The target was a winged helix-turn-helix domain-containing protein from Snodgrassella.

Target sequence: MPGTSYATQRSFILQRLREHPHSTLELRALGICSPAPRINELRNQGYVIETTRRHEYDSAGVVHSIAVYTLLTNTHKQND

Starting binder sequence: DELLTMDELRDLFWKRLNKVYKRAKKKSKKTRKIARKLMVKATEDFWEFYDKNKGKLISSSEAERVLRRIFRRVDRVLDNN

Predicted structure:
């Protein structure tokens, strides 16, 4: 998704998260070069997105903490 | 007993997840934090089921049993706090 607007990237991420959770690595593989800023923007727009961490070892045995994003509502956050 | 597609089950999952979120929002900060972790777990469990059964049909009775199982832990926390 080089050359794609941030608004387009946010819409794409929402579409993906409505189907299932995604790690930052999965979003990068789908063409979102910098997922974390896009997630922050979505949160500022009122979407409820939870971040959890998954730990994975690389081939050198080094552990990596990988962000996983889960959408918790399929609607905008609303004042209660 | 009506037959549902996995996509129809997904719609029911979202409806139930939204209701759980709204219930949790009325709880203490401690309870909300626990509930959110359990909602993530429920989401993971649902999509594992969905992916395993993609293309299949499910009865409405079985769909309800699956969703009850998936939400059991978060429902218990919200009922008891």
């Amino acid at each position: 998704m080089p050359g794609t607007s941030y608004a387009t990237q946010r819409s794409f991420i929402l579409q993906r998260l409505r189907e299932h959770p995604h790690s930052t690595l999965e979003l990068r593989a789908l063409g979102i070069c910098s997922p974390a800023p896009r997630i922050n923007e979505l949160r500022n727009q009122g979407y409820v997105i939870e971040t959890t961490r998954r730990h994975e070892y690389d081939s050198a045995g080094v552990v990596h903490s990988i962000a996983v994003y889960t959408l918790l509502t399929n609607t905008h956050k609303q004042n209660d | 007993d009506e037959l549902l597609t996995m996509d129809e089950l997904r719609d029911l999952f979202w409806k139930r997840l939204n209701k759980v979120y709204k219930r949790a929002k009325k709880k203490s900060k401690k309870t909300r934090k626990i509930a959110r972790k359990l909602m993530v777990k429920a989401t993971e469990d649902f999509w594992e089921f969905y992916d395993k059964n993609k293309g299949k049909l499910i009865s409405s009775s079985e769909a309800e049993r699956v969703l009850r199982r998936i939400f059991r832990r978060v429902d218990r926390v919200l009922d008891n706090n």

All structures and effects on binding described here were computed predictions, not measurements.

## Design 1: Asn18→Ser

With Asn18→Ser in the binder's first helix, the target was predicted to be engaged about as well as by the starting baseline. Asn18 had touched target Thr73 and hydrogen-bonded to the backbone and side chain of target Asn74. The shorter serine kept no steady contact, suggesting that those bonds contributed little. Asn18 stayed.

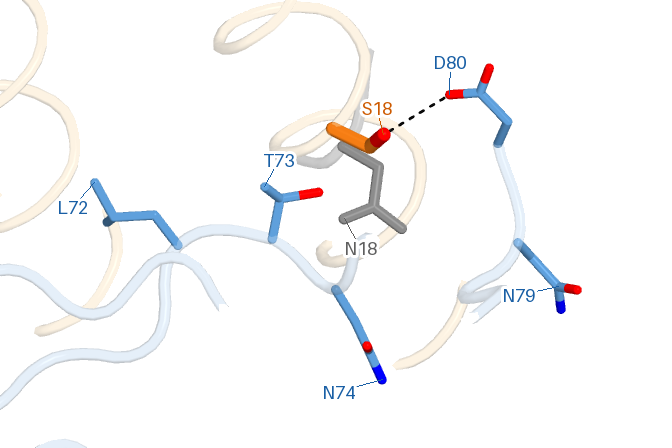
Asn18→Ser near target Thr73 and Asn74, with the old side chain gray, the new one orange and target residues blue. Here and below, any dashes link polar atoms that lie close in one sampled model; a bond that most other predictions lack is treated as absent in the text.

## Design 2: Glu44→Phe

Scoring Glu44→Phe, in the binder's second helix, suggested better binding. Glutamate had found no lasting partner, whereas phenylalanine lay against target Pro21 and Val68. The ring probably covered nonpolar surface that a charged side chain suited poorly. This design became the baseline.

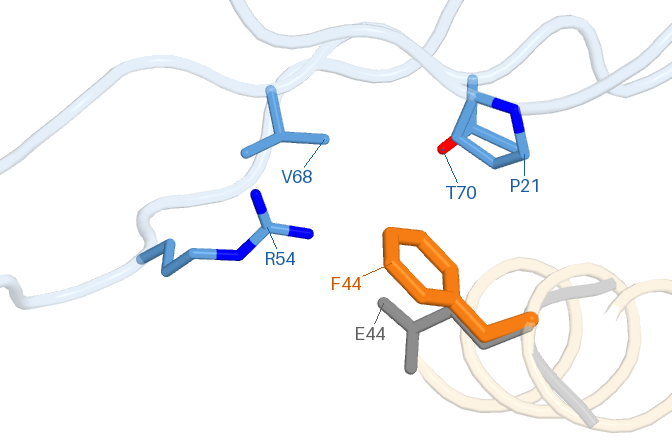
Glu44→Phe beside target Pro21 and Val68.

## Design 3: Lys37→Arg and Phe44→Leu

Carrying Lys37→Arg and Phe44→Leu in its second helix, the binder was expected to attach less firmly. Neither residue at position 37 engaged the target. Leu44 still reached target Pro21 but lost Val68. Reduced nonpolar coverage was a plausible cause, though the edits were not tested separately. Neither was kept.

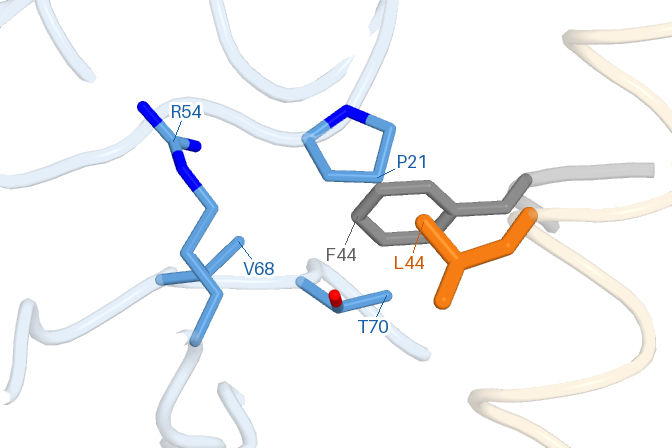
Phe44→Leu near target Pro21 and Val68.

## Design 4: Leu9→Ala

Upon Leu9→Ala in the binder's first helix, the complex was predicted to form far more readily. Neither side chain made steady contact with the target, so contacts did not explain the gain. Alanine favors helices and might have altered the binder's own packing, but that remained conjecture. The edit joined Phe44 in the baseline.

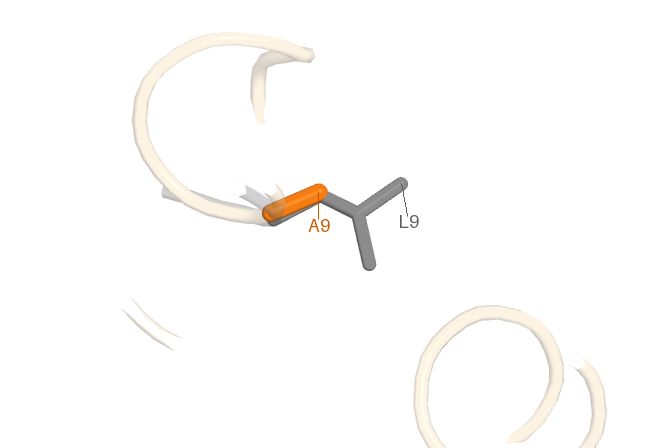
Leu9→Ala, with no target residue close enough to be drawn.

## Design 5: Trp14→Tyr

For the binder carrying Trp14→Tyr, the modelled association was strongly disfavored relative to the baseline. From the first helix, Trp14 had hydrogen-bonded to the backbone of target Arg18 and nestled against target Arg18, Leu71, Thr73 and Asn74. The tyrosine variant could not be placed reliably on the target. Its smaller ring probably could not supply both the indole's broad surface and its bonding geometry. Trp14 stayed.

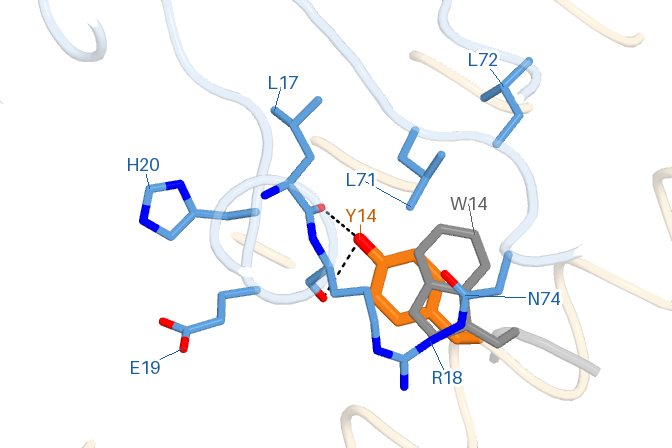
Trp14→Tyr near target Arg18, Leu71 and Asn74.

## Design 6: Trp47→Tyr

Benchmarked against the baseline, the Trp47→Tyr variant ranked far lower for predicted binding. Trp47, in the binder's second helix, had spanned target His20 and Pro21, while tyrosine reached only His20. Proline rings stack well against aromatic faces, so losing that pairing probably mattered. Trp47 was retained.

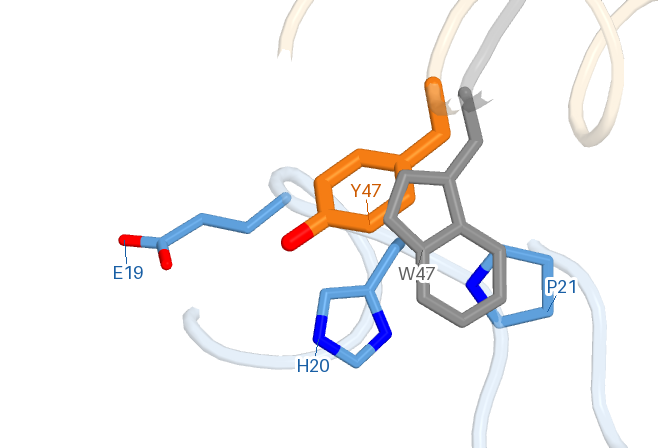
Trp47→Tyr beside target His20 and Pro21.

## Design 7: Glu8→Gln and Tyr50→Ile

With Glu8→Gln in the first helix and Tyr50→Ile in the second, the binder was predicted to engage the target better than the baseline did. Glu8, Gln8 and Tyr50 all lacked steady target contacts, and Ile50 only grazed target Glu19. Elsewhere, binder Arg10 came to rest against Glu19. That new contact may have helped, but neither edit could be credited alone. Both entered the baseline.

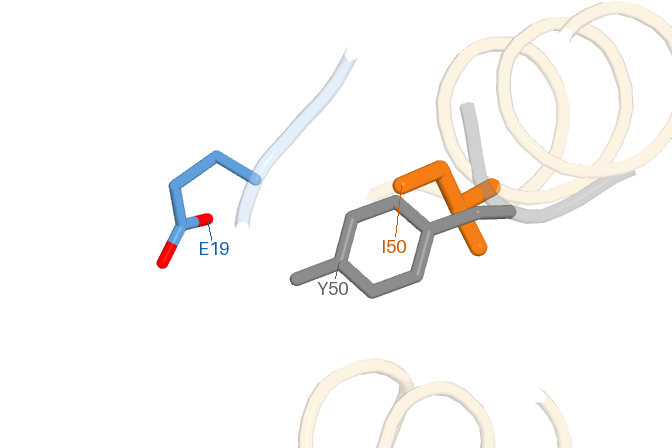
Tyr50→Ile near target Glu19.

## Design 8: Leu17→Glu

Scoring Leu17→Glu, in the binder's first helix, suggested poorer binding. Both side chains touched target Leu72, but glutamate brought a charge to a greasy neighbor, a likely penalty. Binder Arg36 also lost its packing against target Glu50, as did binder Trp47 against target Pro21. The edit was dropped.

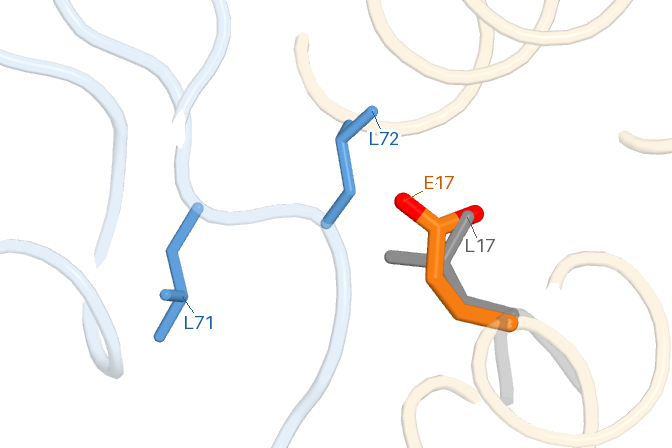
Leu17→Glu beside target Leu71 and Leu72.

## Design 9: Ile50→Ala

Carrying Ile50→Ala, the binder was expected to attach with about equal firmness. The faint contact with target Glu19 vanished at no apparent cost, implying that isoleucine's own contact had not driven the gain in Design 7. The baseline kept Ile50.

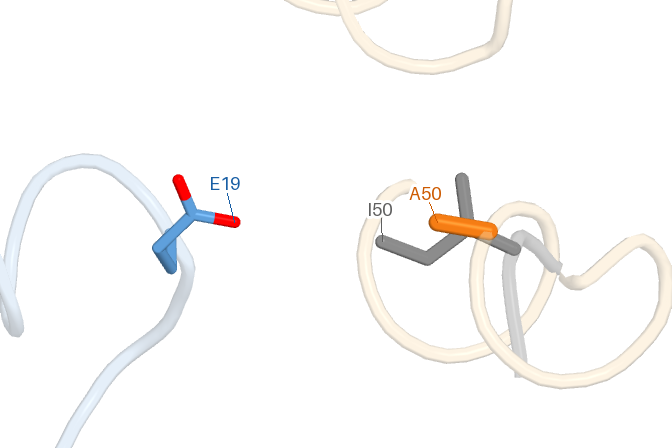
Ile50→Ala near target Glu19.

## Design 10: Tyr21→Arg

Upon Tyr21→Arg in the binder's first helix, the modelled complex formed about as readily. Tyrosine had leaned on target Val48 and Thr73. Arginine kept Thr73, gave up Val48 and hydrogen-bonded to the backbone of target Leu72, while binder Asn18 lost its bond to the backbone of target Asn74. Gains and losses apparently balanced, and Tyr21 stayed.

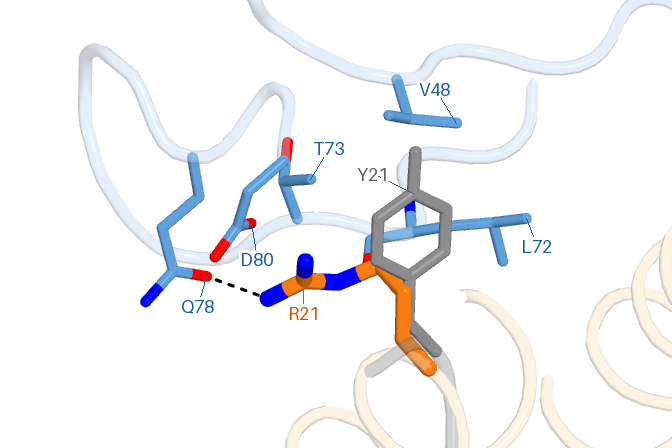
Tyr21→Arg near target Val48, Leu72 and Thr73.

## Design 11: Val74→Ile

For the binder carrying Val74→Ile, the predicted association was on par with the baseline. This third-helix position had no steady contact with the target in either form, consistent with a conservative change outside the interface. It was not carried forward.

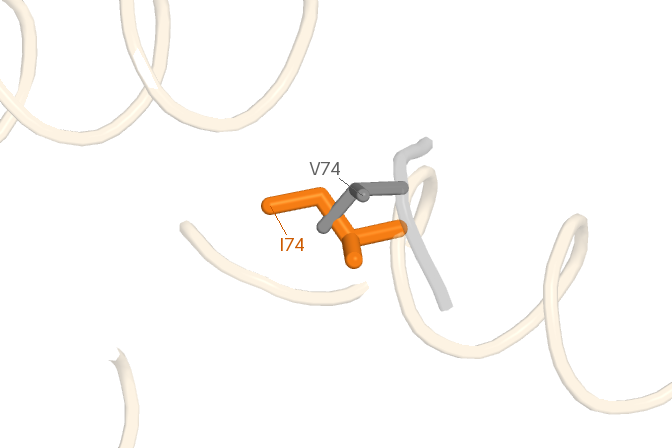
Val74→Ile, with no target residue near enough to be shown.

## Design 12: Val40→Ile

Compared with the baseline, the Val40→Ile variant ranked about equally for computed binding. Val40, in the binder's second helix, sat against Glu50 and Thr70 on the target's strands. Isoleucine also reached target Thr52, but binder Arg36 lost its packing against target Glu50. The extra carbon seemed to fit without net benefit, so Val40 remained.

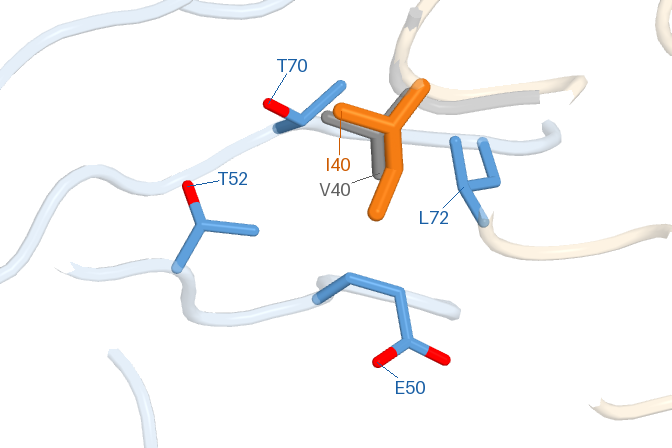
Val40→Ile against target Glu50, Thr52 and Thr70.

## Design 13: Tyr21→Lys and Arg36→His

With Tyr21→Lys and Arg36→His in the binder, predicted engagement of the target was far worse than the baseline's. Lys21 preserved the contacts with target Val48 and Thr73. His36, in the second helix, still touched target Glu50 and Leu72, but a hydrogen bond replaced arginine's salt bridge to Glu50. Binder Asn18 also lost its backbone bond to target Asn74.

Histidine is shorter than arginine and usually uncharged, and position 21 had tolerated a positive residue before. The missing salt bridge was therefore the likelier cause, although neither edit was isolated. Both were discarded.

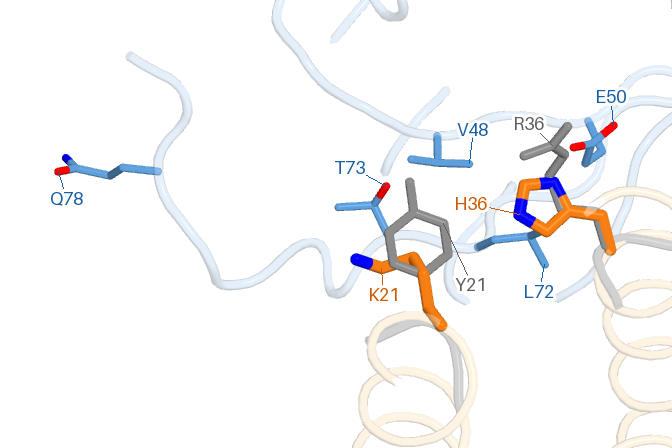
Arg36→His and Tyr21→Lys near target Val48, Glu50, Leu72 and Thr73.

## Design 14: Thr43→Glu

Scoring Thr43→Glu, in the binder's second helix, suggested weaker binding. Glutamate kept threonine's contacts with target Pro21 and Thr70, but binder Trp47 slipped off Pro21. A new salt bridge between binder Asp11 and target Arg18 did not make up the loss. The longer, charged side chain probably disturbed the fit around the proline, and Thr43 stayed.

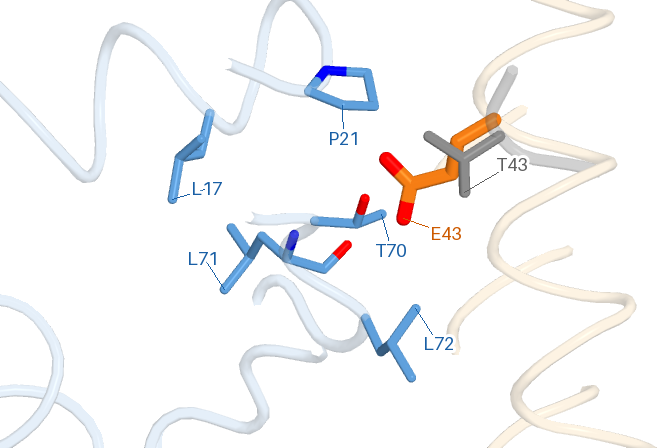
Thr43→Glu beside target Pro21 and Thr70.

## Design 15: Trp47→Phe

Carrying Trp47→Phe, the binder was expected to attach far less firmly. Like tyrosine, phenylalanine held target His20 but missed Pro21, and binder Arg10 also lost its packing against target Glu19. Both smaller aromatics fell short, pointing to the indole's size as the useful feature. The edit was not kept.

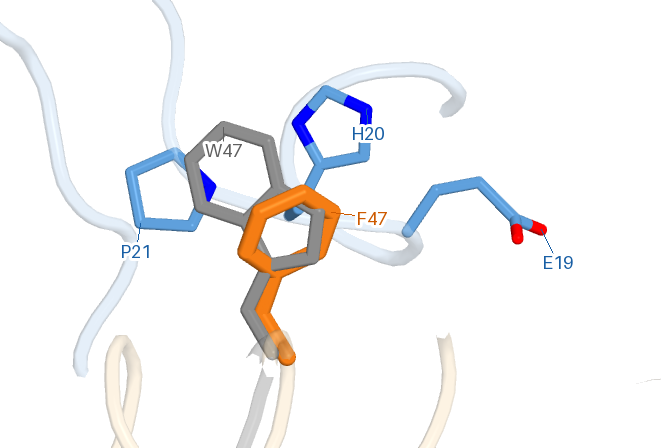
Trp47→Phe near target Glu19, His20 and Pro21.

## Design 16: Phe44→Lys

Upon Phe44→Lys, the complex was predicted to form far less readily. In this baseline binder Phe44 rested on target Pro21, whereas lysine made no lasting contact. Together with the original glutamate, this suggested that the site preferred a nonpolar ring to a charge of either sign. Phe44 remained.

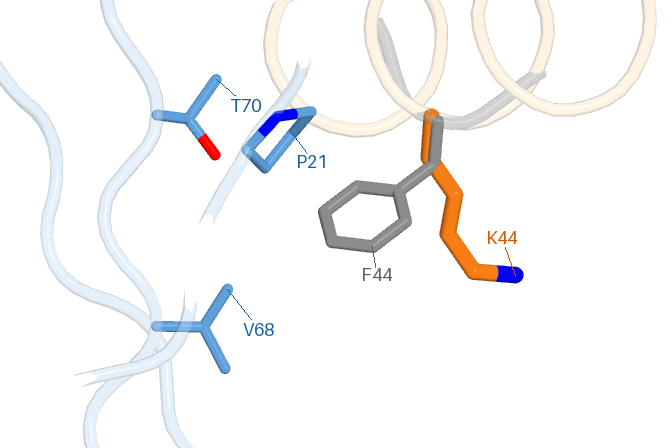
Phe44→Lys near target Pro21 and Val68.

## Design 17: Asn18→Thr and Val40→Phe

For the binder carrying Asn18→Thr and Val40→Phe, the computed association was strongly disfavored relative to the baseline. Asn18 had bonded to the backbone of target Asn74, and Val40 had met target Glu50 and Thr70. The variant yielded no trustworthy bound arrangement, so its contacts could not be read. Since serine had been tolerated at position 18, crowding by Phe40 seemed the likelier explanation, but it was unproven. Neither edit was adopted.

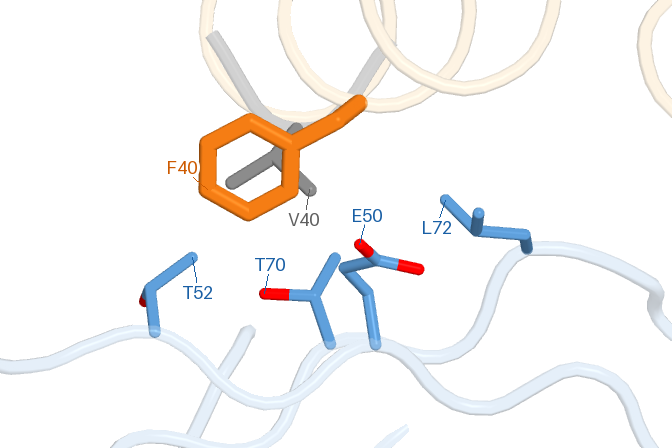
Val40→Phe near target Glu50, Thr52, Thr70 and Leu72.

## Design 18: Trp14→His and Val40→Leu

Set against the baseline, the variant with Trp14→His and Val40→Leu ranked far lower for predicted binding. His14 kept its contact and backbone hydrogen bond with target Arg18 but surrendered the whole target stretch from Leu71 to Asn74. Leu40 added target Thr52 and Leu72 to valine's contacts. Binder Asp11 gained a salt bridge to target Arg18, while binder Arg36 lost its packing against target Glu50.

As in Design 5, the loss of tryptophan's broad surface was the probable cause, though Leu40 could have contributed. Both edits were dropped.

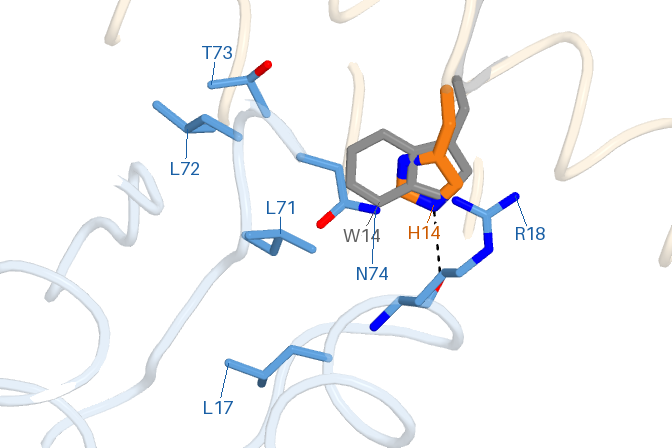
Trp14→His near target Arg18, Leu71, Leu72, Thr73 and Asn74.

## The resulting binder

Design 7 was the best overall, carrying Glu8→Gln, Leu9→Ala, Glu44→Phe and Tyr50→Ile. Its interface was modelled with confidence, and its predicted binding was far better than the starting binder's.

Final binder sequence: DELLTMDQARDLFWKRLNKVYKRAKKKSKKTRKIARKLMVKATFDFWEFIDKNKGKLISSSEAERVLRRIFRRVDRVLDNN

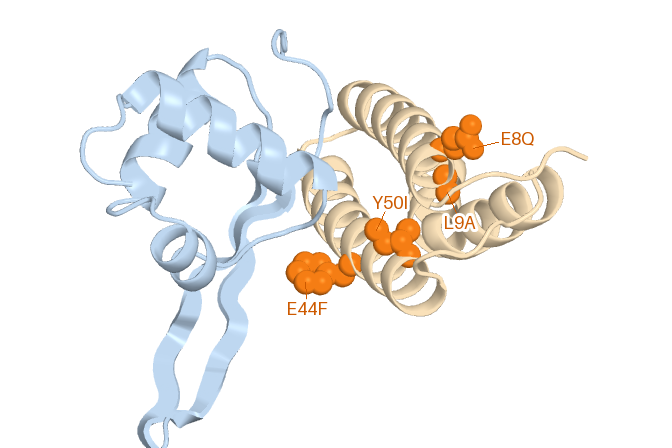
The final complex, with the target pale blue, the binder pale orange and side chains differing from the start as orange spheres.

## What the target wanted

The predictions favored an interface built on the binder's first two helices and anchored by tryptophans. Binder Trp14 bridged target Arg18 and the stretch from Leu71 to Asn74, while binder Trp47 covered target His20 and Pro21. Every design with a smaller ring at either position fared far worse.

Around target Pro21, the predictions favored phenylalanine at binder position 44 and a compact, uncharged threonine at 43. Target Leu72 was met by nonpolar binder Leu17 and Met39, the latter never varied. Valine or isoleucine suited binder position 40. Binder Arg36 and Arg10 formed salt bridges with target Glu50 and Glu19, respectively, though neither was tested alone.

Binder positions 18, 21, 50 and 74 each tolerated a substitution, and alanine at 9 was favored for reasons the contacts did not reveal. The predictions argued against shrinking either tryptophan and against placing glutamate at 17 or 43 or a charge at 44. More tentatively, they disfavored a bulky ring at 40 and the loss of arginine at 36.